# Fitting an antibody to a DUF3081 protein

The site on this DUF3081 domain-containing protein from Alteromonadales poses a mixed chemical problem. Greasy and aromatic side chains lie among histidines, aspartates and exposed backbone, so a binder must cover nonpolar surface without stranding polar groups. All structures and outcomes here are computed predictions, not measurements.

Target: MKNEIDIHRALKVFNKVTQYGEKRALEDGHHGHDYWLCGISAQTDHDGYTITLADAQVSLTVFFHNKYQFDYPTNDALDNFLRRFSDVENYQAA

Starting antibody Fv: VH: EVQLVESGAEVKKPGSSVKVSCKASGDISRLYIISWVRQAPGQGLEWMGGILLIRDSENYAQKFQGRVTITADESTSTAYMELSSLRSEDTAVYYCARVPTLLGEELLDDYGMDVWGQGTTVTVSS VL: QSALTQPASVSGSLGQSVTISCTGSSSFIEQAIGFSWYQQHPGKAPNLMIYDSNRASGVSNRFSGSKSGNTASLTISGLQAEDEADYYCSSRTRGGTEVFGGGTKLTVL

Predicted structure:
């Protein structure tokens, strides 16, 4: 199914975005920071047990106990997210 | 391996403040929490608060709310704990410790404090 | 910090087994993510022994952790002299706070 994903893959993408991406202050600072790389944003909740990878239309949230949830409006939006996901995987610094 | 190195021992007067540093000497992911735990002489461990490095967000034990400030400088891999309005009861060893969150080969969702600093002795006396 | 209750002391003879309990209040347990156990020798920093039911790296298989209801347990089998130390349980909540038990002094006879 299109919305199935390997949690290990998601965590590797998250680590790349936070390691190599641009750290961005959220608009009012009360929401903390995110990181941005290749069209994917990465952030975590305040305790670090929930992470979110997102583009403009799609979000992938990873929870503790190896659970996850996609939120997307259309299959085309999900396809675009997965392409950006792959772009992060292929990203090479320098 | 990651090591946490704390600043040296301090002797302080009542009413003053102390700021203890905790520097990571190895590679440290921003997905870690740096927690501060103190131990008064002959007493147990007492969690004071922590900071989640990637969000730069702090949590404090209710007992210390208003007197403790925890900060971090990502560029130097250093966390700080400042305790104000010191009293003799604040005489203790102050530890920093690392708590992993989502990192791990096994995708574990709960870790303890897996790396500890050596402890900083703070003595509050007139 | 009284959310986790441990006995003040336990004792056992060389080669035997001991179990140290750690009991949480009902309201605390609803928020808790899991339990961890630390060993502390005099003058030293604490050392992580158990997180949930897992042993930390390098920890002898003589140490095991379990949980039933509101109570976590640390069991040490084949007691050795170097096991004499203080032992603390700890738990972390979803809100990012942590709590330690009061500690248990283990005496090896």
């Amino acid at each position: 199914m299109k919305n199935e994903i390997d949690i290990h893959r998601a965590l590797k993408v998250f680590n790349k975005v936070t390691q190599y991406g641009e750290k961005r202050a959220l608009e009012d600072g009360h929401h903390g920071h995110d990181y941005w790389l290749c069209g994917i944003s990465a952030q975590t909740d305040h305790d670090g047990y929930t992470i979110t990878l997102a583009d403009a239309q799609v979000s992938l949230t990873v929870f503790f106990h190896n659970k996850y949830q996609f939120d997307y409006p259309t299959n085309d939006a999900l396809d675009n997210f997965l392409r950006r996901f792959s772009d992060v995987e292929n990203y090479q610094a320098a | 391996e990651v090591q946490l190195v704390e600043s040296g021992a301090e002797v302080k007067k009542p009413g003053s403040s102390v700021k203890v540093s905790c520097k990571a000497s190895g590679d440290i992911s921003r997905l870690y929490i740096i927690s501060w735990v103190r131990q008064a002489p002959g007493q147990g461990l007492e969690w004071m608060g922590g900071i989640l490095l990637i969000r730069d967000s702090e949590n404090y034990a209710q007992k210390f709310q208003g007197r403790v400030t925890i900060t971090a400088d990502e560029s130097t891999s250093t966390a700080y704990m400042e305790l104000s309005s010191l009293r003799s009861e604040d005489t203790a060893v102050y530890y920093c410790a690392r708590v992993p969150t989502l990192l791990g080969e096994e995708l574990l969702d709960d870790y303890g404090m897996d790396v500890w600093g050596q402890g900083t002795t703070v003595t509050v006396s007139s | 910090q009284s959310a986790l209750t441990q006995p003040a002391s336990v004792s056992g003879s060389l080669g035997q087994s001991v179990t140290i309990s750690c009991t949480g209040s009902s309201s605390f347990i609803e928020q808790a993510i899991g339990f961890s156990w630390y060993q502390q020798h005099p003058g030293k920093a604490p050392n992580l022994m158990i997180y949930d039911s897992n042993r930390a790296s390098g920890v002898s298989n003589r140490f095991s952790g379990s949980k039933s209801g509101n109570t976590a347990s640390l069991t040490i089998s084949g007691l050795q002299a170097e096991d004499e130390a203080d032992y603390y349980c700890s738990s972390r909540t979803r809100g990012g706070t942590e709590v330690f038990g009061g500690g248990t002094k283990l005496t090896v006879l």

Binder residues carry HC (heavy chain) or LC (light chain), and unprefixed residues are the target's. Numbering is sequential along each chain. Each trial makes several edits to the running best, so explanations for single positions are inferences.

## Trial 1: HC R55→K + HC S57→H + LC I33→W

What follows from lysine and histidine in CDR-H2, with tryptophan in CDR-L1?

Result: The design underperforms the start in silico and is dropped. Originally, HC R55 and HC S57 hydrogen-bond to the backbones of T44 and H46, and LC I33 rests against Y49. The edited antibody cannot be placed reliably, so contacts offer no explanation.

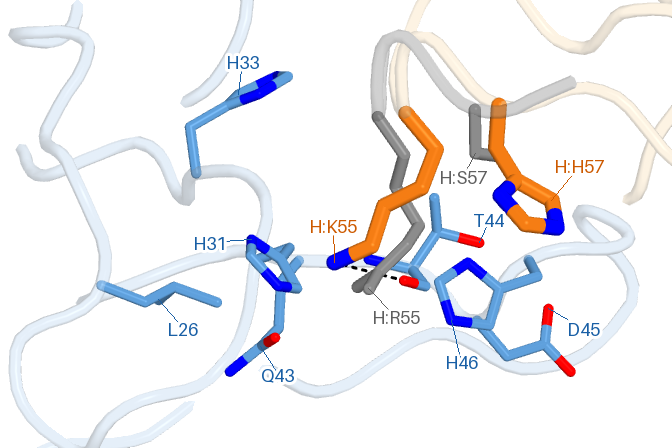
HC R55→K + HC S57→H near T44, D45 and H46, with old side chains gray, new ones orange and target residues blue. These views use one predicted model apiece and draw its polar contacts as dashes; a bond that most other predictions lack is treated as absent in the text.

## Trial 2: HC L31→N + HC R55→Y + LC T93→P

How does an aromatic ring in CDR-H2 fare beside a more polar CDR-H1?

Result: It outperforms the start in silico, giving a new running best. HC Y55 spreads across F14, H31, H33 and Y35 and bonds to the backbones of A42 and Q43, plausibly because tyrosine offers both a ring and a hydroxyl. HC N31 trades leucine's F14 contact for a hydrogen bond to N15, while LC P93 only grazes D47.

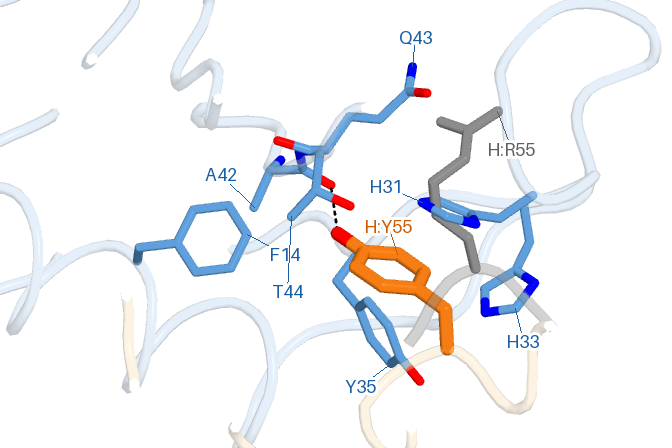
HC R55→Y among F14, H31, H33, Y35 and Q43.

## Trial 3: HC G104→N + HC E105→Y + HC M113→Q

Do CDR-H3 positions without lasting target contacts matter?

Result: These edits outperform the running best in silico and are kept. HC Y105 reaches F64, a nonpolar partner likely better suited to a ring than a carboxylate. The other edited residues stay unengaged, although HC L103 and HC E106 now meet L11.

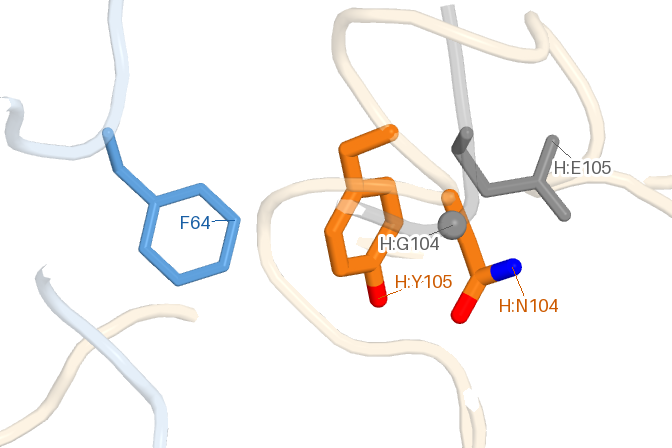
HC E105→Y + HC G104→N, shown with F64.

## Trial 4: HC S57→T + LC Q31→S

What do an extra CDR-H2 methyl and a shorter CDR-L1 side chain do?

Result: The pair outperforms in silico and carries forward. HC T57 retains serine's hydrogen bond to H31 and adds contact with H46, suggesting that the methyl supplies useful surface. Neither residue at LC 31 engages the target.

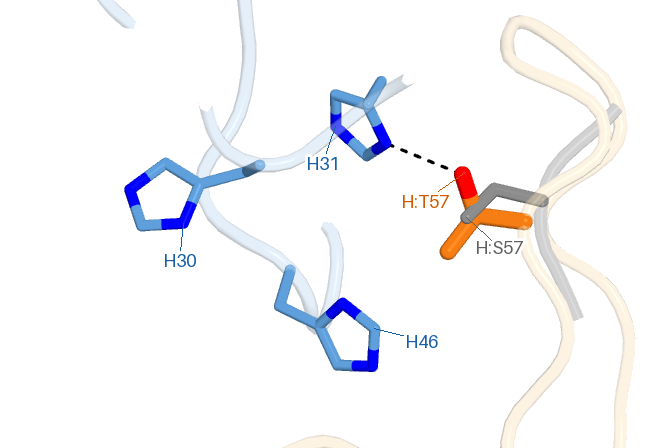
HC S57→T beside H30, H31 and H46.

## Trial 5: HC N31→Y + HC I54→Y + HC E106→D

How does the site respond to tyrosines in CDR-H1 and CDR-H2, plus a shorter CDR-H3 acid?

Result: This design underperforms heavily in silico and is discarded. HC Y31 bonds to N15, while HC Y54 leaves isoleucine's partners, T18 and Y35, for F14 and T44. HC D106 loses H8 and L11. The new hydrogen bonds apparently cannot repay the disturbed fit.

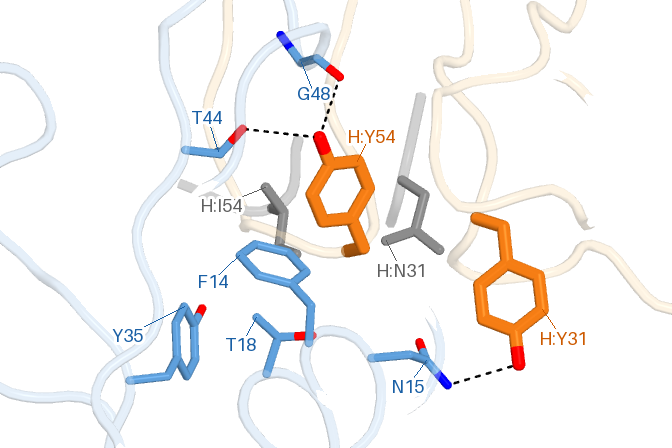
HC I54→Y + HC N31→Y near F14, N15, T18 and T44.

## Trial 6: HC L103→A + HC Y111→S + LC T97→R

What happens when CDR-H3 sheds bulk and CDR-L3 gains a charge?

Result: The combination outperforms in silico and becomes the running best. HC A103 gives up L11 but keeps F14, and its backbone bonds to N15; a small side chain may let the loop approach this helix. HC N31 gains F14 and T18. HC S111 remains unengaged, and LC R97 just brushes Y49.

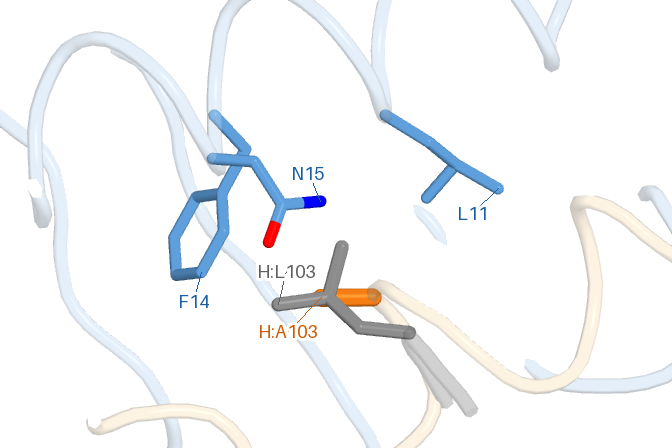
HC L103→A beside L11, F14 and N15.

## Trial 7: HC I54→R + HC E106→M + LC I29→V + LC I33→L

What comes of changing heavy-chain charges alongside conservative CDR-L1 edits?

Result: The design underperforms by a wide margin in silico, so the running best stands. HC R54 bonds to Y35 and the T18 backbone, both partners of HC R30, which loses Y35. The arginines may be competing. HC M106 exchanges hydrogen bonds to H8 and H65 for contact with L11 and N66; the edited light-chain positions keep their roles.

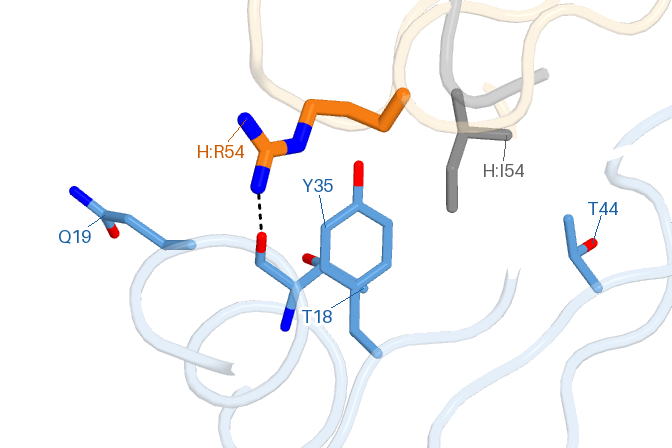
HC I54→R with T18, Q19 and Y35.

## Trial 8: HC Y55→F + HC L102→D

What is the effect of removing a CDR-H2 hydroxyl and adding a CDR-H3 acid?

Result: In silico, the pair underperforms severely and is dropped. HC L102 normally nestles among Y49, T50, I51, V62, F63 and F64. Aspartate abandons that pocket, probably because burying its charge is costly, and the antibody repositions. HC F55 still touches T44 but lacks tyrosine's bond to its backbone.

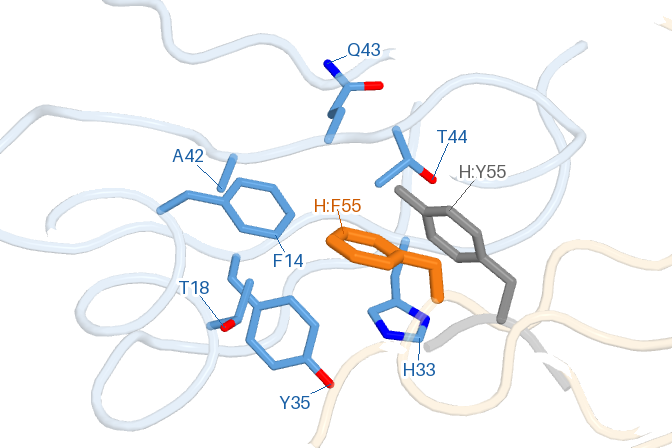
HC Y55→F among F14, Y35, Q43 and T44.

## Trial 9: HC Y55→R + HC A103→L + LC A32→S + LC P93→T

How do three restored starting residues fare with a CDR-L1 serine?

Result: They underperform greatly in silico, and none is kept. The antibody sits differently, with HC L103 against T50, I51 and F64 instead of alanine's F14 and N15. HC R55 bonds to the T44 and D45 backbones but loses the ring contacts with H31 and H33. LC S32 loses the backbone bond to H65.

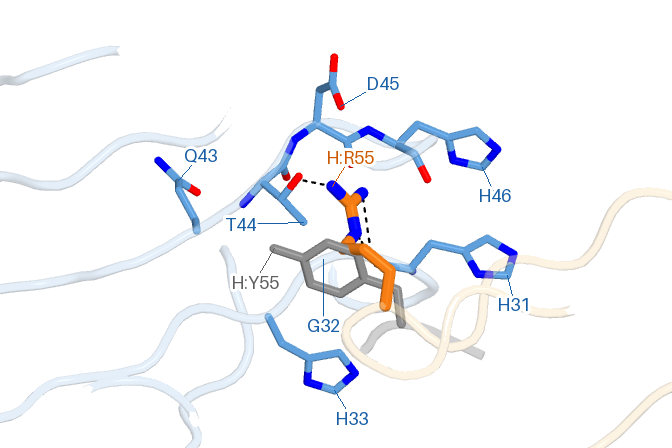
HC Y55→R near H31, H33, T44 and D45.

## Trial 10: HC A103→L + LC S31→Q + LC G96→A

What if small residues in CDR-H3, CDR-L1 and CDR-L3 all grow?

Result: The running best stays, as this design underperforms sharply in silico. HC L103 touches L11 and N15 but loses F14 and the backbone bond to N15, again suggesting limited room. New backbone bonds from LC Q31 to Y49 and LC A96 to D47 do not appear to compensate.

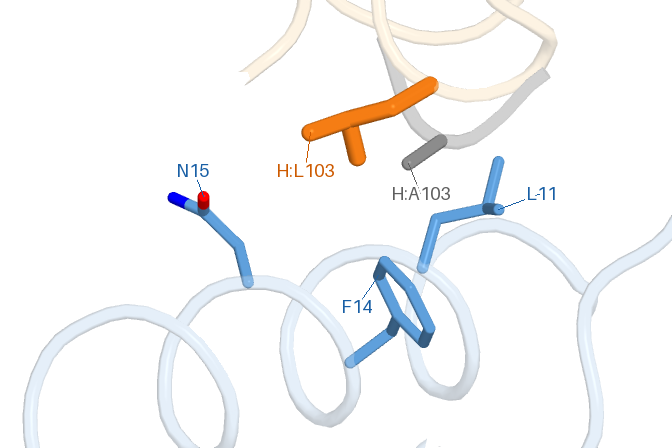
HC A103→L beside L11, F14 and N15.

## Trial 11: HC I54→M + LC P93→M + LC R94→W

How do methionines and a tryptophan behave in CDR-H2 and CDR-L3?

Result: The set underperforms in silico and is dropped. LC W94 keeps Y49 but forfeits F64 and arginine's salt bridges to D45 and D47, a likely cost beside this acidic loop. HC M54 exchanges Y35 for F14 and T44, while LC M93 stays marginal.

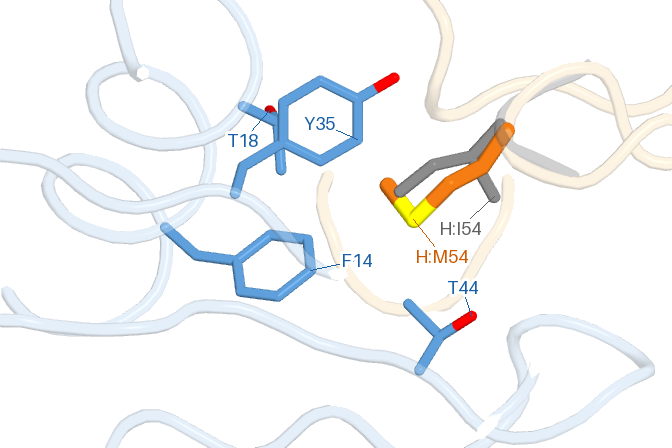
HC I54→M among F14, T18, Y35 and T44.

## Trial 12: HC T101→N + HC L102→F + LC I33→T

What does a ring do in the leucine's pocket, with polar edits nearby?

Result: This variant underperforms markedly in silico and is set aside. HC F102 retains only Y49 and F64, suggesting that shape matters as well as greasiness. HC N101 loses threonine's G48 contact, and LC T33 merely skims Y49 and F64, which isoleucine covers.

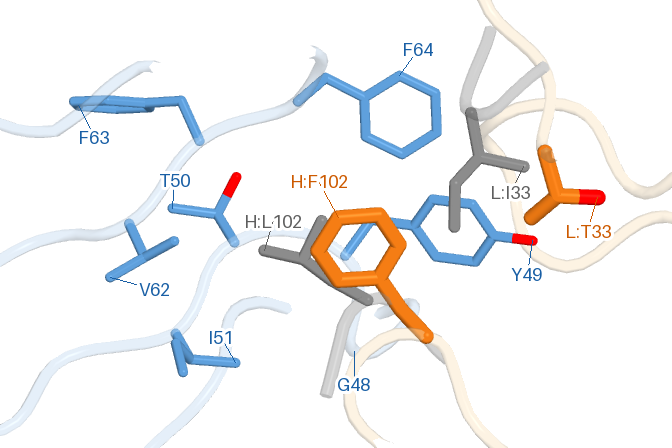
HC L102→F + LC I33→T with Y49, I51, V62 and F64.

## Trial 13: HC R30→Y + HC N104→P + LC R94→S

What follows from replacing arginines in CDR-H1 and CDR-L3 while adding a CDR-H3 proline?

Result: The edits underperform steeply in silico and are discarded. Each removes polar interactions: HC Y30 loses hydrogen bonds to T18 and Y35, HC P104 loses one to N15, and LC S94 cannot form salt bridges with D45 and D47. HC L102 also loses its backbone bond to G48.

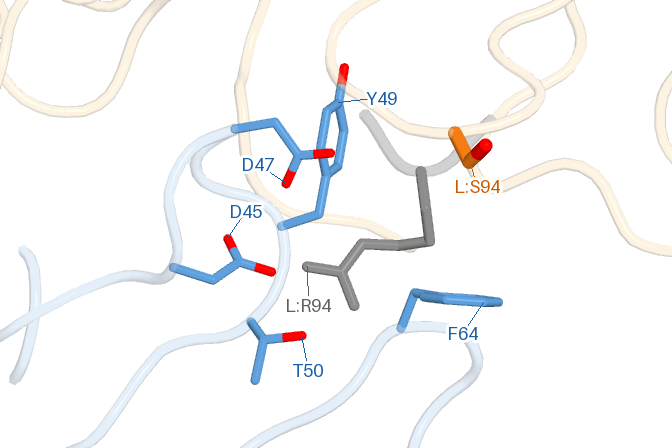
LC R94→S near D45, D47 and Y49.

## Trial 14: HC Y55→S + HC E106→L

How does a small CDR-H2 hydroxyl fare with a greasier CDR-H3?

Result: The pair underperforms in silico, leaving the running best unchanged. HC S55 loses H31, H33 and T44, presumably for lack of reach. HC L106 keeps the backbone bond to H8 and gains L11, but loses the bond to H65.

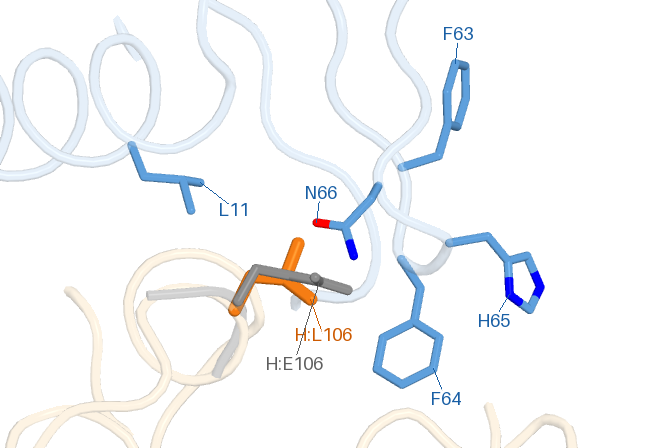
HC E106→L with L11, F64 and H65.

## Trial 15: HC E106→G + LC F35→V + LC G96→L + LC E98→L

What happens when two glutamates go and light-chain bulk is redistributed?

Result: The design outperforms in silico, and all four edits are kept. LC L96 makes firmer contact with D47 than glycine does, while HC Y105 and LC A32 settle against F64. HC G106 gives up its hydrogen bonds, and LC V35 and LC L98 stay off the target. Less negative charge or a more flexible CDR-H3 may help, but the contacts leave the cause open.

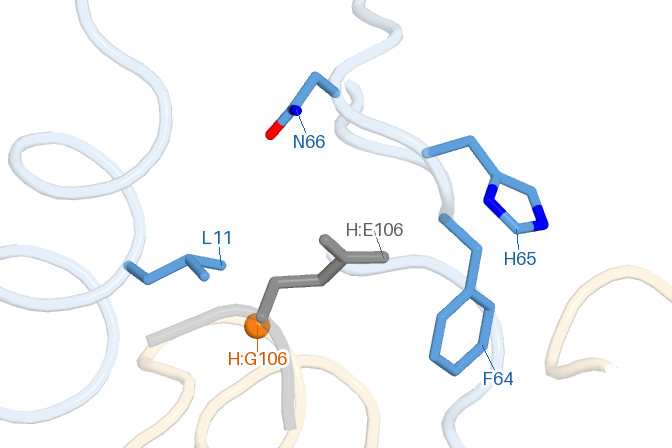
HC E106→G near L11, F64, H65 and N66.

## Trial 16: HC T101→H + HC A103→Q + HC Y105→I + LC R92→V

What does reshaping CDR-H3 around its pocket leucine do, alongside a CDR-L3 valine?

Result: It underperforms substantially in silico and is not kept. The antibody shifts, HC Q103 loses F14 and N15, and HC I105 leaves F64 for F14, T44 and G48. HC H101 gains a backbone bond to Y49 as LC V92 loses one, and HC L102 no longer bonds to G48.

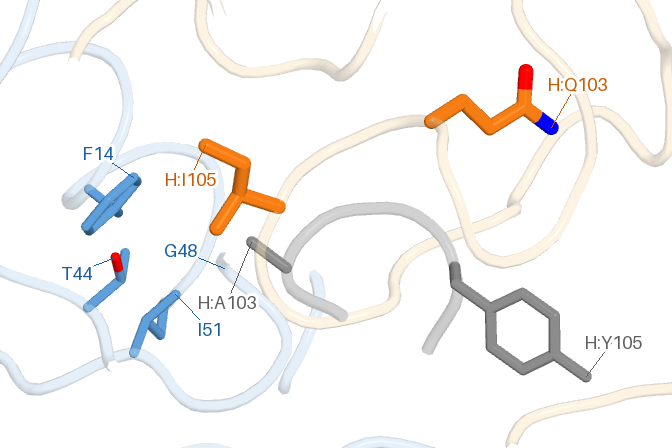
HC Y105→I + HC A103→Q near F14, T44 and G48, with the old binder overlaid on the new pose.

## The final design

The overall best comes from trial 15 and also carries the edits of trials 2, 3, 4 and 6. It far outperforms the start in silico, with a confidently predicted interface.

Final antibody Fv: VH: EVQLVESGAEVKKPGSSVKVSCKASGDISRNYIISWVRQAPGQGLEWMGGILLIYDTENYAQKFQGRVTITADESTSTAYMELSSLRSEDTAVYYCARVPTLANYGLLDDSGQDVWGQGTTVTVSS VL: QSALTQPASVSGSLGQSVTISCTGSSSFIESAIGVSWYQQHPGKAPNLMIYDSNRASGVSNRFSGSKSGNTASLTISGLQAEDEADYYCSSRPRGLRLVFGGGTKLTVL

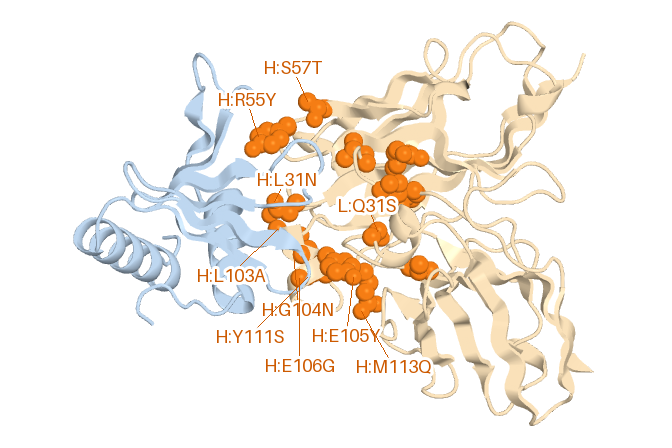
The whole final complex, with the target pale blue, the binder pale orange and side chains that differ from the start as orange spheres.

## What this target wants

The predictions favor leucine at HC 102, filling the pocket lined by Y49, I51, V62 and F64, and a small alanine at HC 103 beside F14 and N15. Around it, HC Y105 and LC I33 supply nonpolar cover for F64.

They also favor matched polar partners: arginine at LC 94 for D45 and D47, arginine at HC 30 for T18 and Y35, and asparagine at HC 31 for N15 and T18. In CDR-H2, the preferred pairing is isoleucine at HC 54 against Y35 and tyrosine at HC 55, reaching both the histidines and the T44 backbone.

Although no edit is tested alone, the predictions argue against an acid or a ring at HC 102, longer or bulkier residues at HC 54 and HC 103, and replacing HC Y55 or the interface arginines. Extra hydrogen bonds or greasy surface seem to offer little when they displace these anchors.